Researcher: The target is a serine aminopeptidase S33 domain-containing protein from Bacillaceae, possibly just one domain of it: MHIRPAKELFLKGNDKGILLLHSYTSHTRDMKKLAEYLNKQIDCTCYVPLFNGHGEQSESLLTTTIHDWWKDVQEAYDFLQTQGVKKISVIGLSVGGIFTLKLAQEKPIDRLIVMSVPKDRTP

The starting antibody Fv, with each chain numbered sequentially, is: VH: QVQLQETGGGLVQPGGSMKISCVTSGFTFSKYDSSWVRQSPGKGLEWVAEIATKRRGRTTYYAPSVKGRFTVSRDDSQNMVYLQMNNLRAEDTGIYYCAQSSKFIDAMEYWGQGTTVTVSS VL: DIVLTQTPLTLPVSPGQRATISCRASQSVGNELYDALNWYQQKPGQPPKLLVHAASQLASGVPARFSGSGSGTDFTLTIHPVEPEDFATYYCQQVFANPITFGGGTKLEIK

Modeller: Every structure and binding effect here is a prediction, with no measurement behind it.

Researcher: What happens with heavy K103R and F104P in CDR-H3? Lys103 only grazes target Lys7, Glu8 and Tyr47, while Phe104 rests against target Tyr47 and Phe79.

Modeller: Predicted affinity rises, and this becomes the parent sequence. Heavy Arg103 forms a salt bridge with target Glu8, and heavy Pro104 keeps both aromatic contacts. The pose shifts, bringing heavy Ile105 onto target Phe10 and Phe79. The new charge pair and nonpolar packing may both help.

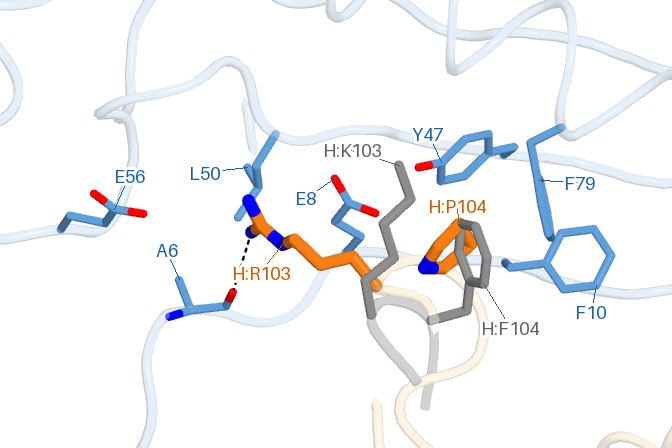
Heavy K103R and F104P near target Glu8, Tyr47 and Phe79, with old side chains gray, new ones orange and target residues blue. Here and below, any dashes link polar atoms that lie close in one sampled model; the text follows the consensus of the predictions, so the two can differ.

Researcher: And light Y34F? This CDR-L1 tyrosine lies against target Lys7.

Modeller: Predicted affinity is essentially unchanged, so the parent stays. Phenylalanine touches target Lys7 and Leu9, although heavy Arg103 loses its salt bridge. The hydroxyl seems dispensable.

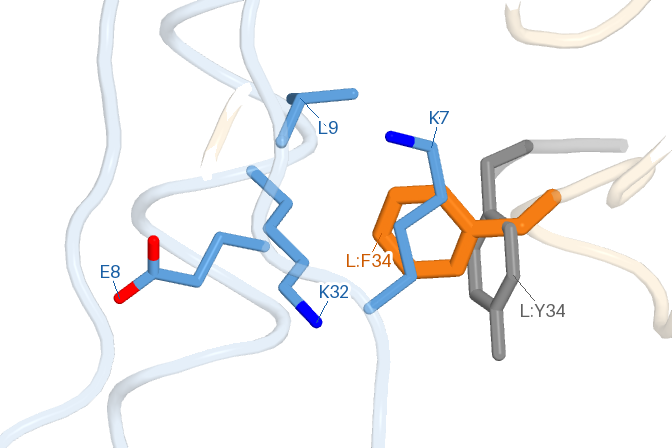
Light Y34F beside target Lys7 and Leu9.

Researcher: In CDR-L3, light Asn98 makes a backbone hydrogen bond with target His2, and both packs against and hydrogen-bonds to target Arg4. What does N98T do?

Modeller: It is expected to enhance affinity and is carried forward. Threonine keeps the backbone bond and packing, but not the hydrogen bond to Arg4. Elsewhere, heavy Arg56 engages target Glu8 and Asn52. The gain may be indirect, since the local contacts don't explain it.

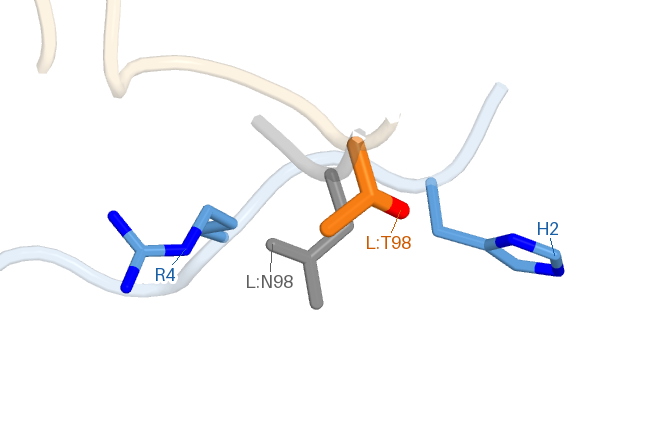
Light N98T with target His2 and Arg4.

Researcher: How about heavy R103K with light A97Q? Arg103 pairs with target Glu8, close to the like charge of target Lys7, and Ala97 in CDR-L3 touches target Met1.

Modeller: Predicted affinity falls sharply. The lysine meets Glu8 without a salt bridge, and the glutamine only brushes the target's first four residues. Either loss could matter.

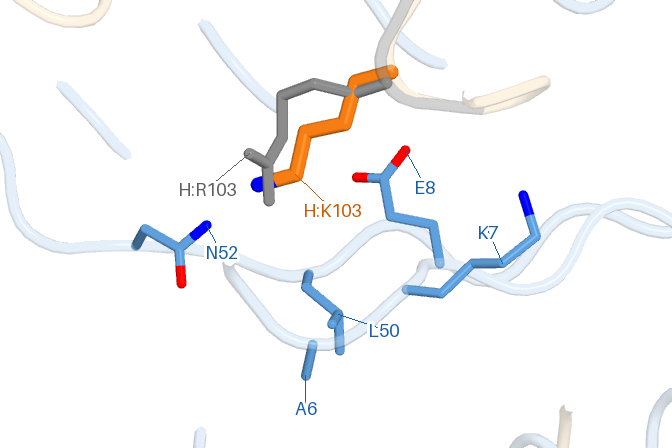
Heavy R103K near target Lys7 and Glu8.

Researcher: Suppose heavy Arg103, Glu8's partner, takes R103W, alongside light T98V. Thr98 contacts target His2 and Arg4.

Modeller: That variant is predicted to bind worse. Valine preserves those contacts, and tryptophan hydrogen-bonds to target Tyr47, but heavy Arg56 also loses its bridge to Glu8. Leaving that acid without either partner is a plausible cost.

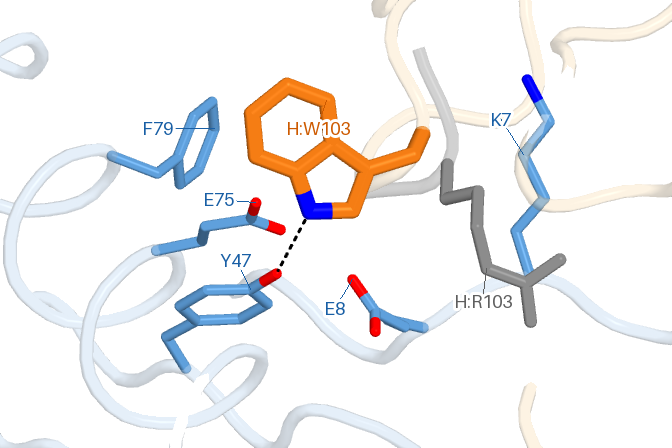
Heavy R103W among target Lys7, Glu8 and Tyr47.

Researcher: What of light Q57Y and A97S? Gln57 in CDR-L2 touches target Leu11 and hydrogen-bonds to the backbone of target Lys12. Ala97 sits against target Met1.

Modeller: Predicted affinity is much lower. Tyrosine still touches Leu11 and serine still touches Met1, but the bond to Lys12 disappears and the pose moves. Glutamine's amide may help position the loop, though the serine could also be responsible.

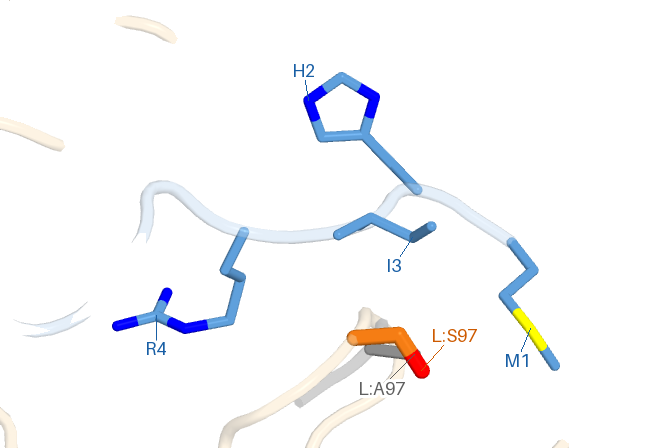
Light A97S near target Met1 and Ile3, with the old binder laid onto the new pose.

Researcher: Take heavy R103K with D106G, both in CDR-H3. Arg103 bridges to target Glu8, and Asp106 to target Arg4 and Lys7.

Modeller: Together they are expected to reduce affinity. The lysine packs against Glu8 and bonds to its backbone, while glycine hardly reaches Lys7. All three salt bridges vanish, which probably accounts for the drop.

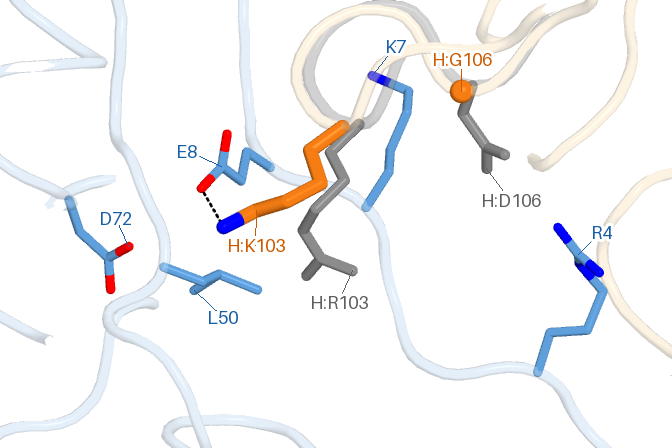
Heavy R103K and D106G near target Arg4, Lys7 and Glu8.

Researcher: Light Val95 in CDR-L3 hydrogen-bonds to target Arg4 through its backbone. How does V95I fare?

Modeller: It is predicted to bind far worse. Isoleucine keeps the bond and adds packing against Arg4, yet heavy Arg103 loses its bridge to target Glu8. The extra bulk may disturb neighbouring loops, but the contacts hardly explain so large an effect.

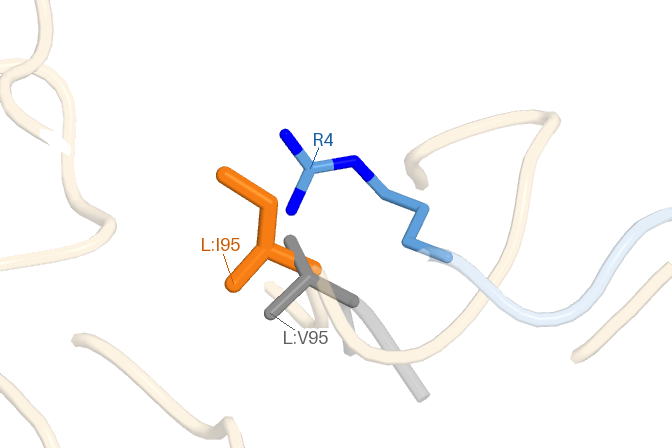
Light V95I beside target Arg4.

Researcher: And heavy R58H with light N31A? Arg58 in CDR-H2 has no lasting target contact, while Asn31 in CDR-L1 touches target Ala6.

Modeller: Predicted affinity falls. Neither new residue holds on to the target, and heavy Arg56 loses its bridge to target Glu8. The missing Ala6 contact or a change in CDR-H2 could be the cause.

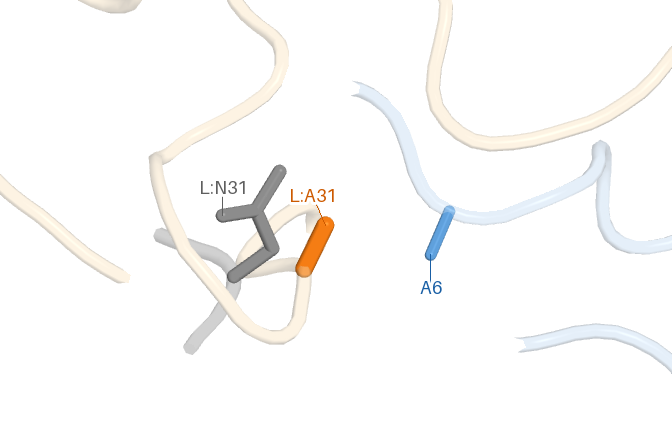
Light N31A near target Ala6.

Researcher: What does light A97D do alone, where alanine packs against target Met1?

Modeller: It is expected to reduce affinity greatly. Aspartate makes no stable contact, and a charge probably suits the nonpolar methionine side chain poorly. Glutamine and serine here also accompany large predicted losses, suggesting a preference for something small and nonpolar.

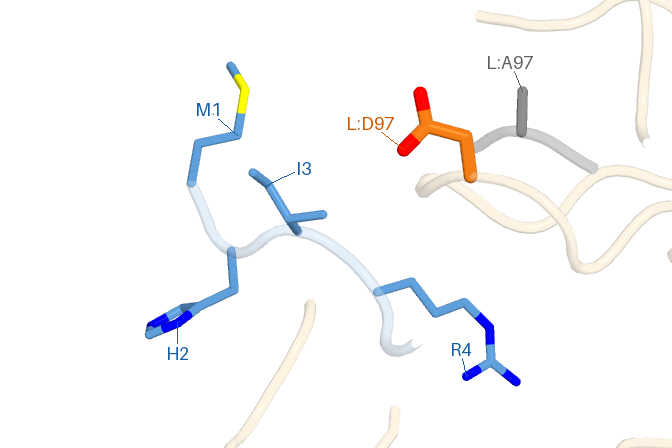
Light A97D near target Met1 and Ile3.

Researcher: Consider heavy P104N with light H53Q. Pro104 lies against target Tyr47 and Phe79, and framework His53 just skims target Phe10.

Modeller: Predicted affinity holds about level, and the parent stays. Asparagine keeps both aromatic contacts and hydrogen-bonds to Tyr47, while glutamine remains peripheral. Proline is apparently not the only residue that fits.

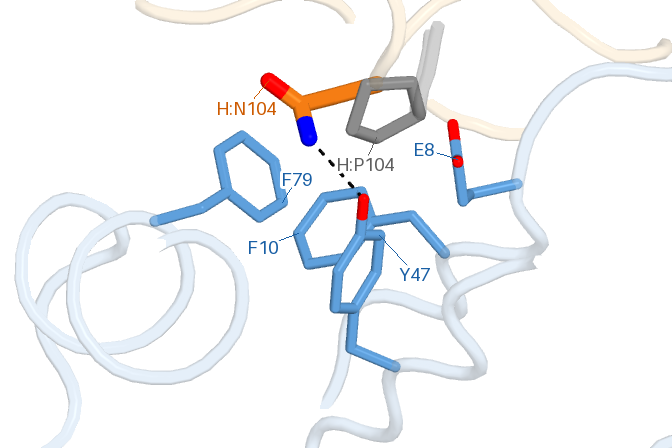
Heavy P104N beside target Tyr47 and Phe79.

Researcher: What about heavy I105Y and light Q57I? Ile105 packs against target Phe10, and Gln57 contacts target Leu11 and the Lys12 backbone.

Modeller: This pair is predicted to bind much worse. Tyrosine packs against target Leu9 instead and hydrogen-bonds to Phe10's backbone. The new isoleucine makes little contact and has no side-chain group to bond with Lys12. Losing either original interaction could hurt.

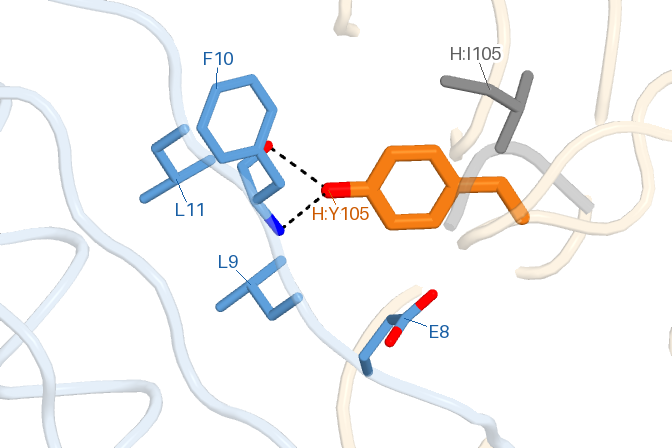
Heavy I105Y near target Leu9 and Phe10, with the old binder laid onto the new pose.

Researcher: How do heavy K31R and light F96N compare with the parent? Lys31 in CDR-H1 touches target Glu75. Phe96 in CDR-L3 packs against target Ile3 and shares a backbone hydrogen bond with target Arg4.

Modeller: Predicted affinity is higher, making this the new parent sequence. Arginine adds a salt bridge to target Asp78, and heavy Arg55 regains one to Glu75. Asparagine gives up Ile3 but keeps the backbone bond. Better pairing with the acidic helix is a likely contributor, though neither substitution is isolated.

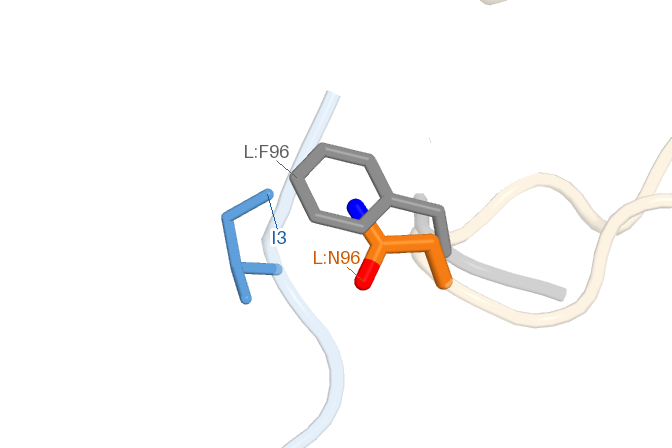
Light F96N near target Ile3.

Researcher: And heavy D33Y with light N96F? Asp33 in CDR-H1 has only a glancing contact with target Arg4, while Asn96 bonds to that residue's backbone.

Modeller: Predicted affinity falls steeply, and the complex is too uncertain to assign contacts. Earlier parents accommodate light Phe96, so suspicion leans toward the bulky tyrosine, but that remains an inference.

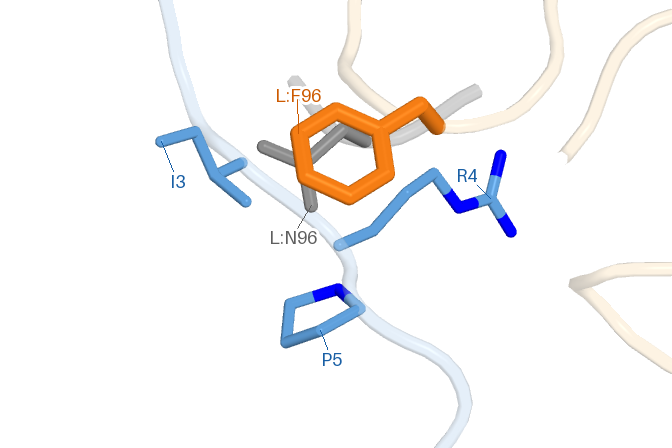
Light N96F near target Ile3, Arg4 and Pro5.

Researcher: What happens with heavy P104I and I105S? Both original residues touch target Phe10 and Phe79, and Pro104 also meets target Tyr47.

Modeller: Predicted affinity is far lower. Ile104 keeps all three contacts, but Ser105 leaves the aromatic patch, and heavy Arg31 loses its bridge to target Asp78. Serine is probably too small and polar for this surface, although the change at 104 may contribute.

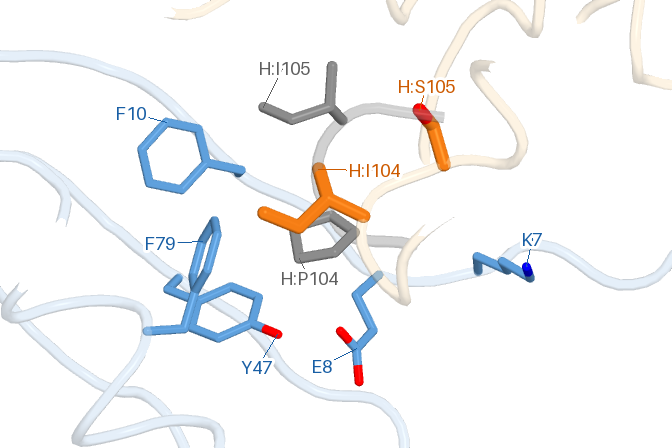
Heavy P104I and I105S near target Phe10, Tyr47 and Phe79.

Researcher: Which design comes out best?

Modeller: The one carrying heavy K31R, K103R and F104P with light F96N and N98T. It is predicted to bind far better than the start, with a confidently modelled interface: VH: QVQLQETGGGLVQPGGSMKISCVTSGFTFSRYDSSWVRQSPGKGLEWVAEIATKRRGRTTYYAPSVKGRFTVSRDDSQNMVYLQMNNLRAEDTGIYYCAQSSRPIDAMEYWGQGTTVTVSS VL: DIVLTQTPLTLPVSPGQRATISCRASQSVGNELYDALNWYQQKPGQPPKLLVHAASQLASGVPARFSGSGSGTDFTLTIHPVEPEDFATYYCQQVNATPITFGGGTKLEIK

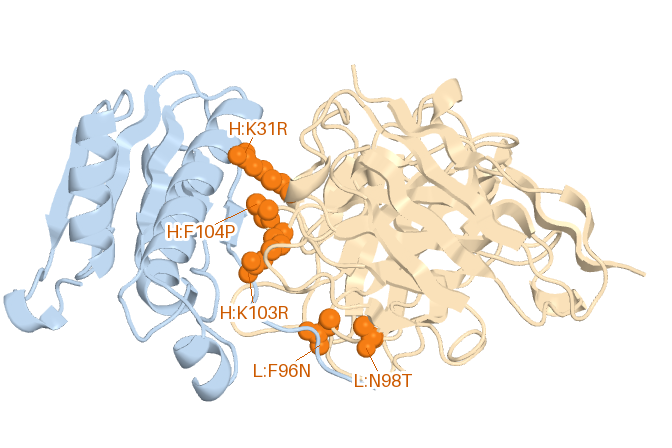
The final complex, with the target pale blue, the binder pale orange and side chains that differ from the start as orange spheres.

Researcher: So what does this target want from a binder?

Modeller: The predictions favor complementary charges around a nonpolar patch. Arginines at heavy 31, 55 and 103 pair with target Asp78, Asp72 and Glu75, and Glu8, respectively. Heavy Glu50 and Asp106 meet target Arg4, with Asp106 also reaching target Lys7. The target's Phe10, Tyr47 and Phe79 suit a compact residue at heavy 104, proline or asparagine, beside isoleucine at heavy 105.

The light chain holds the target's N-terminal stretch through backbone hydrogen bonds from positions 95, 96 and 98, with valine favored at 95, alanine at 97 and threonine at 98. Light Gln57 supplies polar contacts to the target backbone at Phe10 and Lys12.

The clearest things to avoid are extra bulk at light 95 and an acid at light 97. Evidence from paired substitutions also argues against replacing heavy Asp33, Arg103, Ile105 or Asp106, or light Gln57.